Engineer: The target is the anaerobic ribonucleoside-triphosphate reductase-activating protein, possibly just one domain of it. Target sequence: MRYHQYYPVDIVNGPGTRCTLFVSGCVHECPGCYNKSTWRLNSGQPFTKEMEDKIIADLNDTRIHRQGISLSGGDPLHPQNVPDILALVQRIHAECPGKDIWVWTGYRLDELNAAQMQVVNLINVLVDGKFVQDLKDPALIWRGSSNQVVHHLR
The binder is a 93-residue minibinder. Starting sequence: NYFHYNKHLQEIQQKLVKYALEVAKDFKNTTAKNADKVADKYKDKGLTPKMVKVLKKALKKAVKVRDEKKESSENLIIDALEKFFKKYHKELQ

Co-folded model of the target and the binder:
């Protein structure tokens, strides 16, 4: 997996203070998407073991309390991202007790395959659906267009 | 794939986080009386007047609650910033 940006302290991509990872790779190519630079799977930088260790350390850092992690960017549930995302999510459960996990995807919840659902079964919130420019609503929180849904799974 | 005004909002928020953490380095010397002056040190760092106002509100709130909580200076200021950023995010954009 590759990523474009990691924000160790983020206050806009979900509730509370978060660690936020913007991954590379998206197949949706939504018109009006302002993260277009993240669509290519070969864009950004390698998601190394060192980067994963830093995320775990930041989630456990008591100097700045993080409520959890937000996974966005391109699409964390892109089939080529799922192995690394699953490993990260499993490690957060094992090593970061009490931290929530939010995932943004352009897929719909009802179209996810078994491998993608392994990730979804371990997260607290899924925000699903493609950005649709004709349904753009700046008043929405955590969503860009009114077709997108915030699923509170656990 | 969720993208409304997140890039612009993301840039504003990360700039405020950066300078909130810089302010936190000397938080022990910050009082309700000098908080505006402390925040004003950063007004020429590419912050809009509204962003400086939000930083001032966050710093004043952090000072007010400092004696009530056993938290780091960074956490007090970032928690206050998150509150006021979400309250005023439309004016910041």
């Amino acid at each position: 997996m590759r990523y474009h940006q990691y924000y160790p302290v983020d206050i806009v991509n979900g509730p509370g203070t978060r660690c936020t990872l913007f991954v590379s790779g998206c197949v949706h190519e939504c018109p009006g998407c302002y993260n277009k630079s993240t669509w290519r799977l070969n864009s950004g930088q390698p998601f190394t073991k060192e980067m994963e260790d830093k995320i775990i350390a930041d989630l456990n850092d008591t100097r700045i309390h993080r409520q959890g992690i937000s996974l966005s960017g391109g699409d964390p549930l892109h089939p080529q991202n799922v192995p690394d995302i699953l490993a990260l999510v499993q490690r957060i459960h094992a090593e970061c007790p009490g931290k929530d996990i939010w995932v943004w995807t352009g897929y719909r919840l009802d179209e996810l395959n078994a491998a993608q659902m392994q990730v979804v079964n371990l997260i607290n919130v899924l925000v699903d659906g493609k950005f649709v420019q004709d349904l753009k609503d700046p008043a929405l929180i955590w969503r860009g267009s009114s077709n997108q849904v915030v699923h509170h799974l656990r | 794939n969720y993208f409304h005004y997140n890039k612009h909002l993301q840039e504003i928020q990360q700039k405020l986080v950066k300078y909130a953490l810089e302010v936190a380095k000397d938080f022990k010397n910050t009082t309700a009386k000098n908080a505006d002056k402390v925040a004003d040190k950063y007004k020429d760092k590419g912050l809009t007047p509204k962003m400086v106002k939000v930083l001032k509100k966050a710093l004043k709130k952090a000072v007010k609650v400092r004696d009530e909580k056993k938290e780091s200076s960074e956490n007090l200021i970032i928690d206050a910033l998150e509150k006021f950023f979400k309250k005023y995010h439309k004016e910041l954009q």
What does the site look like?

Analyst: It is mostly loops. The central stretch runs from V9 to T17, with Y7 on a strand beside it. I11, V12 and I64 offer greasy surface, D10 carries negative charge and R63 positive. W104, Y34 and W142 add aromatic surface, and several backbone groups are open to hydrogen bonds.

Engineer: And how does the starting binder sit on it?

Analyst: Three parts do the work. The N-terminal loop, including Y2 and F3, lies near the target's aromatics. Helix 1 places L9, Q10, Q13, Q14 and V17 along the central loop. Helix 4 brings E74, N75, I78, L81, E82 and F85 against I64, I11 and their neighbors. Structures and outcomes here are all computed; no binding measurement supports them.

Engineer: Take N75V, on helix 4. Would it tighten or loosen the grip on the target?

Analyst: Loosen it, the model predicts, so the start remains the best design so far. N75 touches the target's I64, and its side chain hydrogen-bonds to the backbone of H65. V75 still touches I64 but loses that bond. Valine's side chain cannot hydrogen-bond, which probably explains the drop.

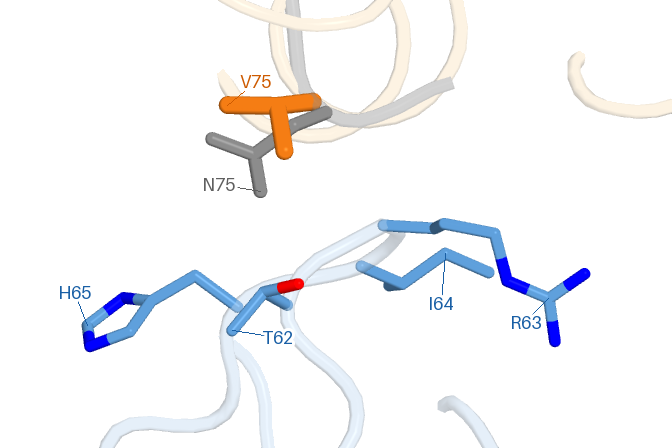
Close-up of N75V, with the old side chain in gray, the new one in orange and target residues T62, R63, I64 and H65 in blue. Only one of the repeated predictions is pictured each time, with dashes for its possible hydrogen bonds; the description keeps to bonds found in a majority of the models.

Engineer: Next, a double mutant on helix 4: E74R + F85W. Claim: it and the best design so far bind the target about equally. True or false?

Analyst: True, about equally, by prediction; the start stays in place. E74 rests on the target's I64, whereas R74 only grazes R63. F85 covers I11 and V12, and W85 keeps just V12. Binder residue H4 picks up W142, which may offset some of the loss. The pair cannot show what either substitution does alone.

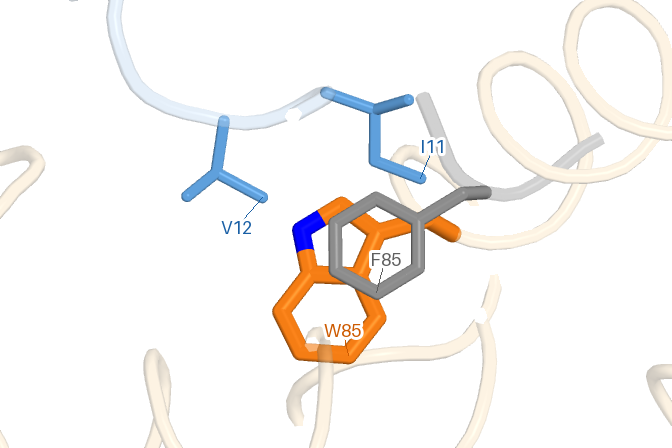
Close-up of F85W, with target residues I11 and V12.

Engineer: Y5F removes a hydroxyl in the N-terminal loop. What is its impact on binding strength?

Analyst: Predicted binding strength is unaffected, and the start is kept. Y5 makes only slight contact with the target's Y34 and P138. F5 sits against R143 and G144 instead. The ring is retained, and the hydroxyl has no listed hydrogen bond to lose, so a neutral result is reasonable.

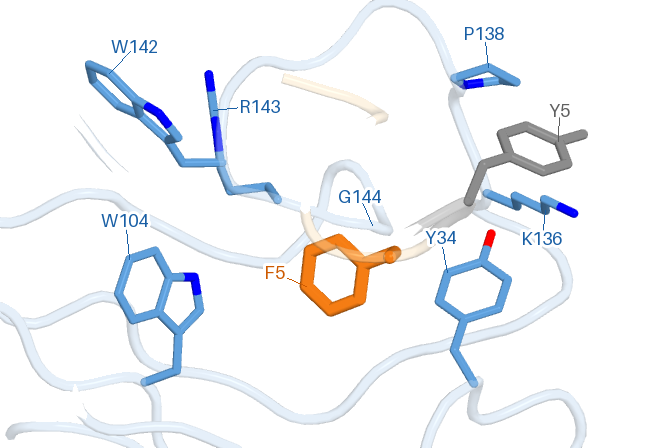
Close-up of Y5F, with target residues Y34, W104, K136, P138, W142, R143 and G144.

Engineer: Back to helix 4 for F85I. Is binding tightened or loosened?

Analyst: Seemingly neither, according to the model, so the start stays. F85 packs against the target's I11 and V12; I85 touches both only lightly, while H4 gains W142. Isoleucine is smaller but still greasy, which may be enough at this position.

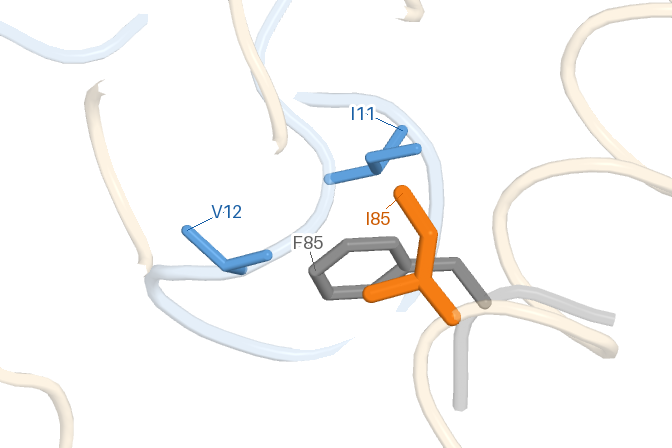
Close-up of F85I, with target residues I11 and V12.

Engineer: Now F3W + Q13M, one substitution in the N-terminal loop and one on helix 1. Does this mutant leave the target bound more firmly than the best design so far does?

Analyst: No, just as firmly, as far as the prediction can tell, and the start is retained. F3 leans on the target's Y34, but W3 barely reaches G74. Q13 hydrogen-bonds to D10 and touches D10, I11 and V12. M13 keeps those three neighbors without the bond, so its greasy contact may compensate. The separate effects remain unknown.

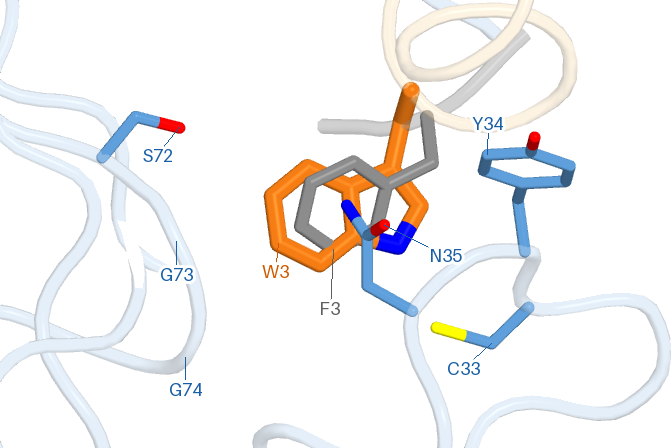
Close-up of F3W, with target residues C33, Y34, N35, S72, G73 and G74.

Engineer: E74R again, this time alone. Verdict: tighter, looser, or same?

Analyst: Looser, by prediction; the start holds its place. Both side chains touch the target's I64, but R74 also brings its positive charge close to R63. Like charges repel, a likely reason for the loss. Paired with F85W, the same substitution came out about even, with R74 only grazing R63, so the penalty may depend on its surroundings.

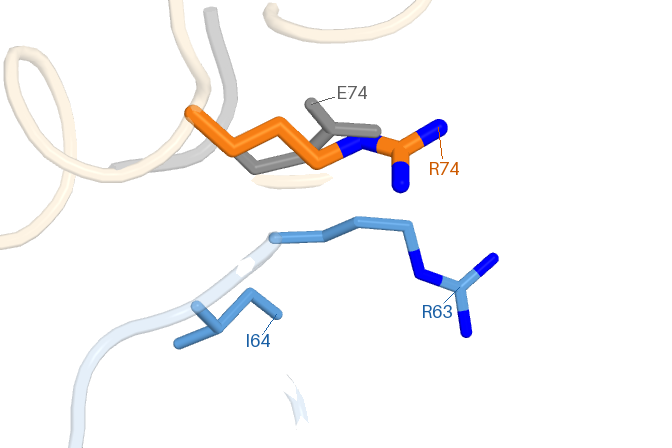
Close-up of E74R, with target residues R63 and I64.

Engineer: What about Q14M + L81F, on helices 1 and 4? Tighter or looser grip?

Analyst: Much looser, the model expects, so the start is still the reference. Q14 touches the target's Y7, and its side chain hydrogen-bonds to the backbone of V9. M14 keeps Y7 but loses the bond, which methionine is poorly suited to replace. L81 and F81 both pack against I11. The lost bond is a plausible cause, but the larger ring at 81 could also contribute.

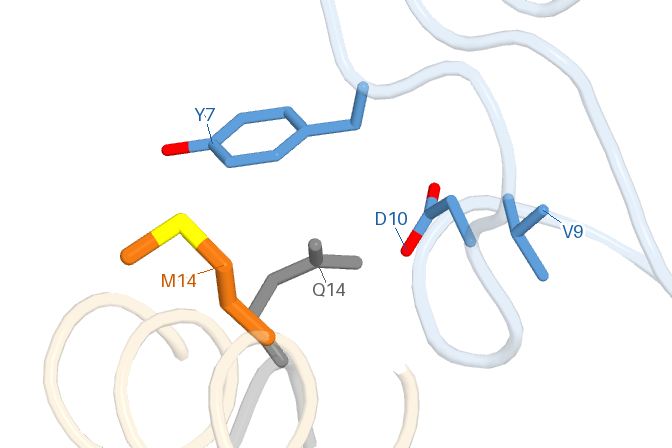
Close-up of Q14M, with target residues Y7, V9 and D10.

Engineer: V17I, on helix 1, adds a single carbon. Claim: this mutant and the best design so far bind about equally. True or false?

Analyst: False; the variant is predicted to bind better, and it becomes the best design so far. V17 and I17 both sit against the target's V9 and I11, so the contact list doesn't explain the gain. Isoleucine's slightly larger greasy surface may help.

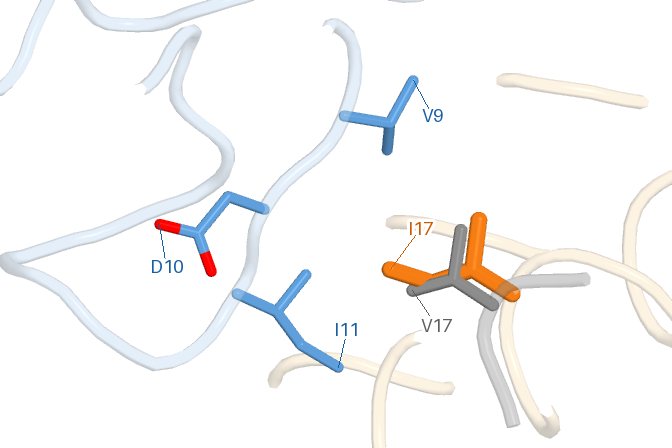
Close-up of V17I, with target residues V9, D10 and I11.

Engineer: With I17 in place, consider N75T on helix 4. What happens to binding strength?

Analyst: It is predicted to be unaffected, so the V17I design stays. N75's side chain hydrogen-bonds to the backbone of the target's H65, while its own backbone pairs with that of R63. T75's side chain bonds to the backbones of both and also touches H65. Threonine is polar enough to keep this bonding, unlike valine. Elsewhere, Q10 loses Y7.

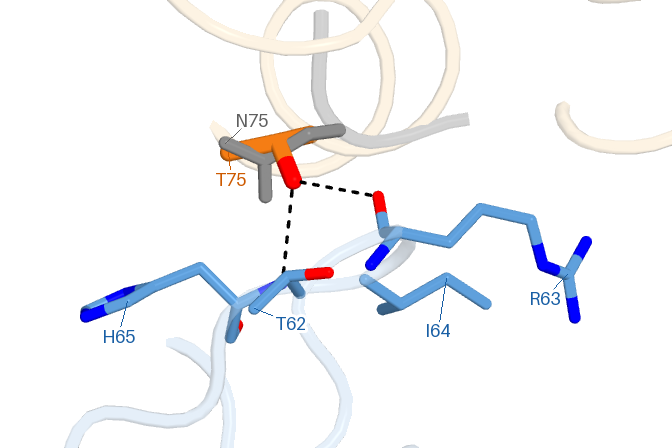
Close-up of N75T, with target residues T62, R63, I64 and H65.

Engineer: Y2F + Q13K changes the N-terminal loop and helix 1 together. Is binding tightened or loosened?

Analyst: Loosened, and by a large margin in the prediction; the V17I design is kept. Y2 packs against the target's W104 and W142. Q13 contacts D10, I11 and V12, with hydrogen bonds to D10 and the backbone of I11. The model finds no reliable placement for the mutant, so there are no new contacts to explain the result, nor any way to divide the blame.

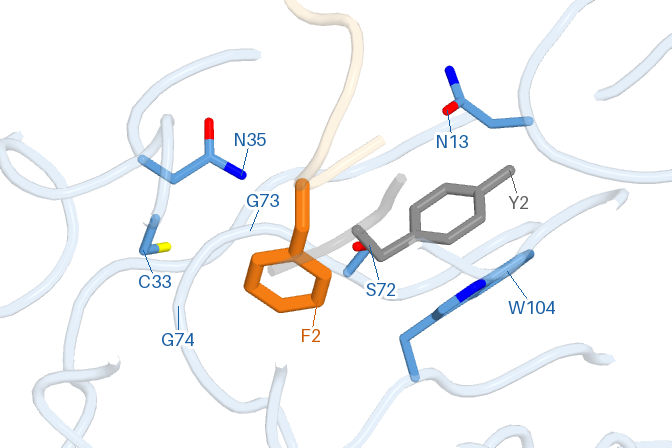
Close-up of Y2F, with target residues N13, C33, N35, S72, G73, G74 and W104.

Engineer: I17V + K28E restores valine at 17 and reverses a charge elsewhere on helix 1. Does it hold the target more firmly than the best design so far?

Analyst: No, just as firmly, in the model's estimate, so I17 is carried forward. V17 keeps the target's V9 and I11. Neither K28 nor E28 has a lasting target contact, though L9 gains V12. This tempers the case for isoleucine: its advantage may be modest, or the other substitution may mask it.

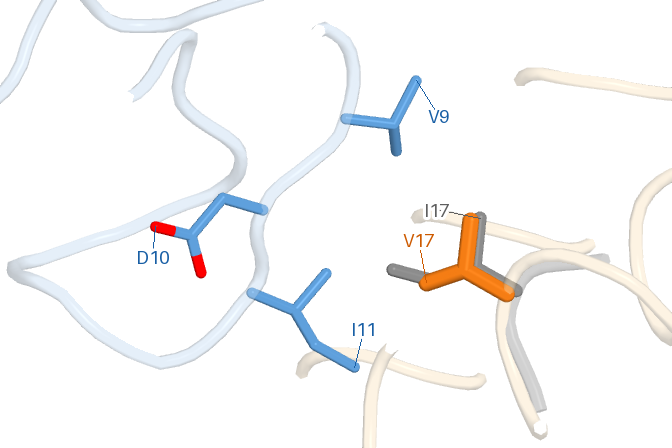
Close-up of I17V, with target residues V9, D10 and I11.

Engineer: On helix 4, I78N + D79W swaps a greasy residue for a polar one and a charged residue for an aromatic. Tighter, looser, or same?

Analyst: Far looser, by prediction, and the V17I design stays. I78 packs against the target's T17, which D79 hardly meets. The mutant has no trustworthy modelled placement. Losing greasy surface at 78 may hurt, but bulky W79 could be responsible too.

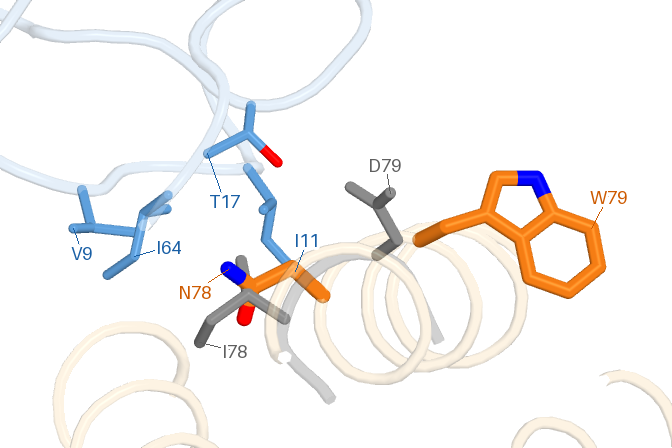
Close-up of I78N and D79W, with target residues V9, I11, T17 and I64.

Engineer: H4Y + K90E puts a larger aromatic in the N-terminal loop and a negative charge on helix 4. Would this tighten or loosen the grip?

Analyst: Loosen it, the model predicts, leaving the V17I design in front. H4 has no lasting contact, while Y4 gains the target's I141, W142 and R143. K90's faint touch on P138 disappears. However, the whole binder moves: Y2 trades W142 for C33 and Y34, L21 leaves I64, and S72 loses its bond to the backbone of R63. The new contacts may not repay those losses, and neither substitution can be singled out.

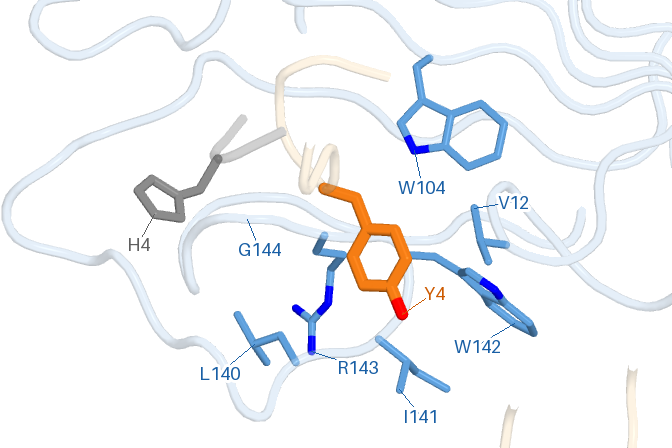
Close-up of H4Y, with the old binder laid onto the new pose and target residues V12, W104, L140, I141, W142, R143 and G144.

Engineer: I17Y + E82Q affects helices 1 and 4. Claim: it binds about as well as the best design so far. True or false?

Analyst: False; the variant is predicted to bind far worse, so it is set aside. I17 packs against the target's V9 and I11, and E82 against I11 and G16. No dependable placement emerges for the mutant. Tyrosine may be too large at 17, but the change at 82 is an equally open explanation.

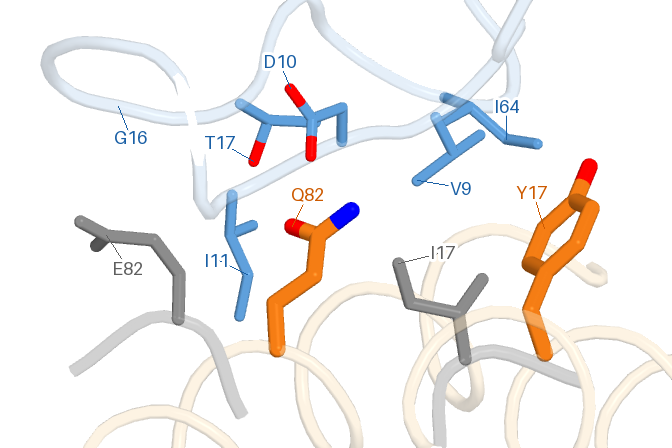
Close-up of I17Y and E82Q, with target residues V9, D10, I11, G16, T17 and I64.

Engineer: Now Q13A + N75H, again across helices 1 and 4. What is the impact on binding strength?

Analyst: Predicted binding strength increases, and this becomes the best design so far, with I17 retained. A13 keeps only the target's I11, giving up Q13's hydrogen bonds to D10 and the backbone of I11. H75 preserves N75's bonding with R63 and H65 and adds contact with the H65 side of the site. Elsewhere Y5 gains Y34, Q10 gains V12 and I78 gains I64. Histidine's larger polar ring may help, but the pair leaves the credit shared.

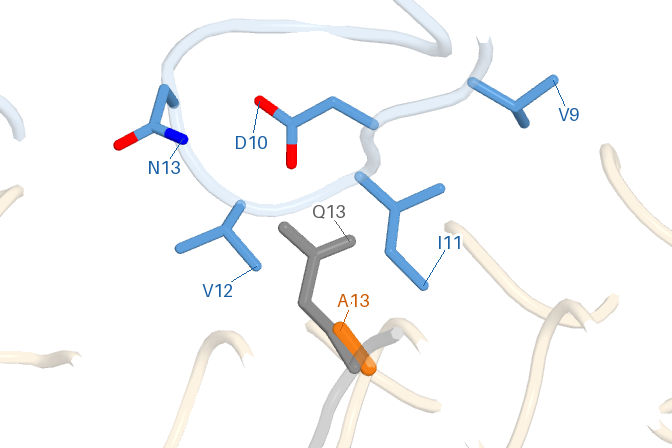
Close-up of Q13A, with target residues V9, D10, I11, V12 and N13.

Engineer: E82L tests helix 4 by itself. Is binding tightened or loosened?

Analyst: Strongly loosened, by the model's reckoning; the Q13A + N75H design stays. E82 touches the target's I11 and G16, and its side chain hydrogen-bonds to the backbone of G16. L82 touches T17 instead. The binder shifts, with S72 leaving R63 and F3 leaving W104, although E74 and H75 gain R63 and K86 gains P15. Leucine cannot replace the lost side-chain bond, a probable part of the cause.

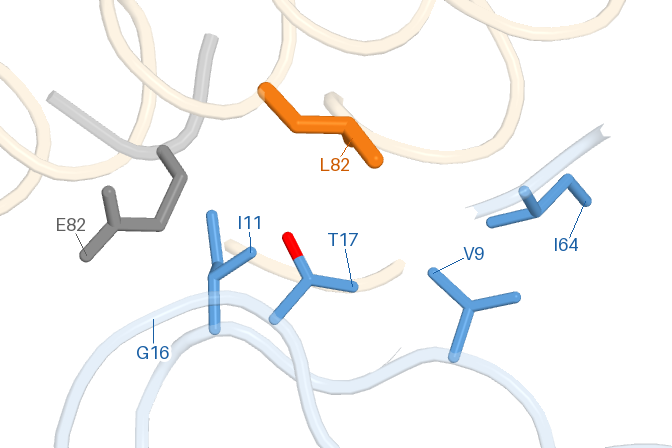
Close-up of E82L, with target residues V9, I11, G16, T17 and I64.

Engineer: And Q10L, on helix 1? Does it leave the target bound more firmly?

Analyst: No, less firmly, by prediction, so the Q13A + N75H design is kept. Q10 touches the target's Y7 and V12 and hydrogen-bonds to D10 and N13. L10 keeps both neighbors and adds F22, but loses both bonds. Greasy contact apparently doesn't make up for them. The binder also shifts, costing F3 its contact with W104 and S72 its contacts with R63.

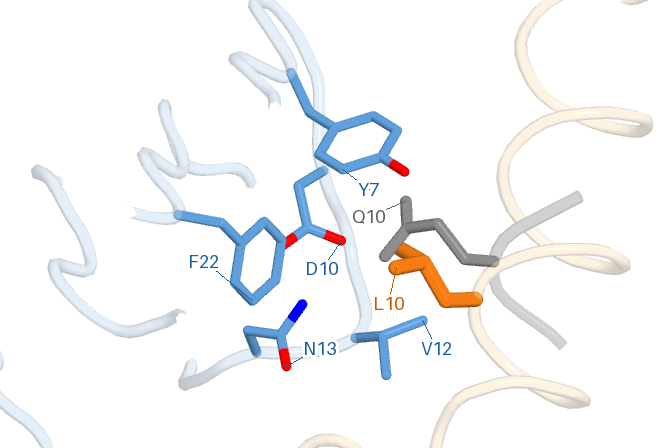
Close-up of Q10L, with target residues Y7, D10, V12, N13 and F22.

Engineer: Which design finishes as the best, and how does it compare with the start?

Analyst: The one carrying V17I + Q13A + N75H, predicted to bind far better than the start. Final sequence: NYFHYNKHLQEIAQKLIKYALEVAKDFKNTTAKNADKVADKYKDKGLTPKMVKVLKKALKKAVKVRDEKKESSEHLIIDALEKFFKKYHKELQ

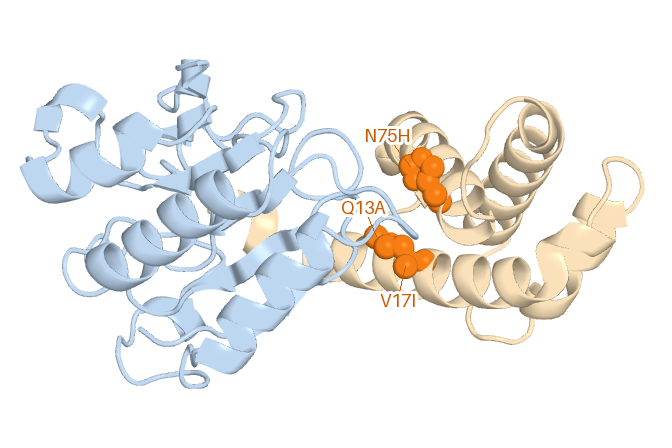
The whole final complex, with the target in pale blue, the binder in pale orange and the side chains that differ from the start as orange spheres.

Engineer: So what does this target want from a binder?

Analyst: The predictions favor greasy side chains facing the target's V9, I11, V12, T17 and I64, supplied by binder positions 17, 78, 81 and 85. Position 17 suits isoleucine or valine, and position 85 tolerates isoleucine as well as phenylalanine. Tyrosine at 17 and asparagine at 78 look risky, though each was tested only alongside another substitution.

Around that patch, polar side chains matter. Q10 should keep its bonds to D10 and N13, and E82 its bond to the backbone of G16; leucine fails at both in the model. Q14 probably deserves the same care, on less certain evidence. Position 75 needs a side chain that can bond to the backbone of H65: asparagine, threonine and histidine can, valine cannot. Position 13 is different, since alanine and methionine both appear in mutants that hold up without its bond to D10.

Near R63, glutamate at 74 is the safer choice, as arginine alone weakens predicted binding. In the N-terminal loop, aromatics at 2, 3 and 5 meet the target's aromatic surface, and Y5F is tolerated. The broad advice is to avoid trading a bonded polar side chain for a greasy one, and to be wary of new contacts that come with a shift of the whole binder.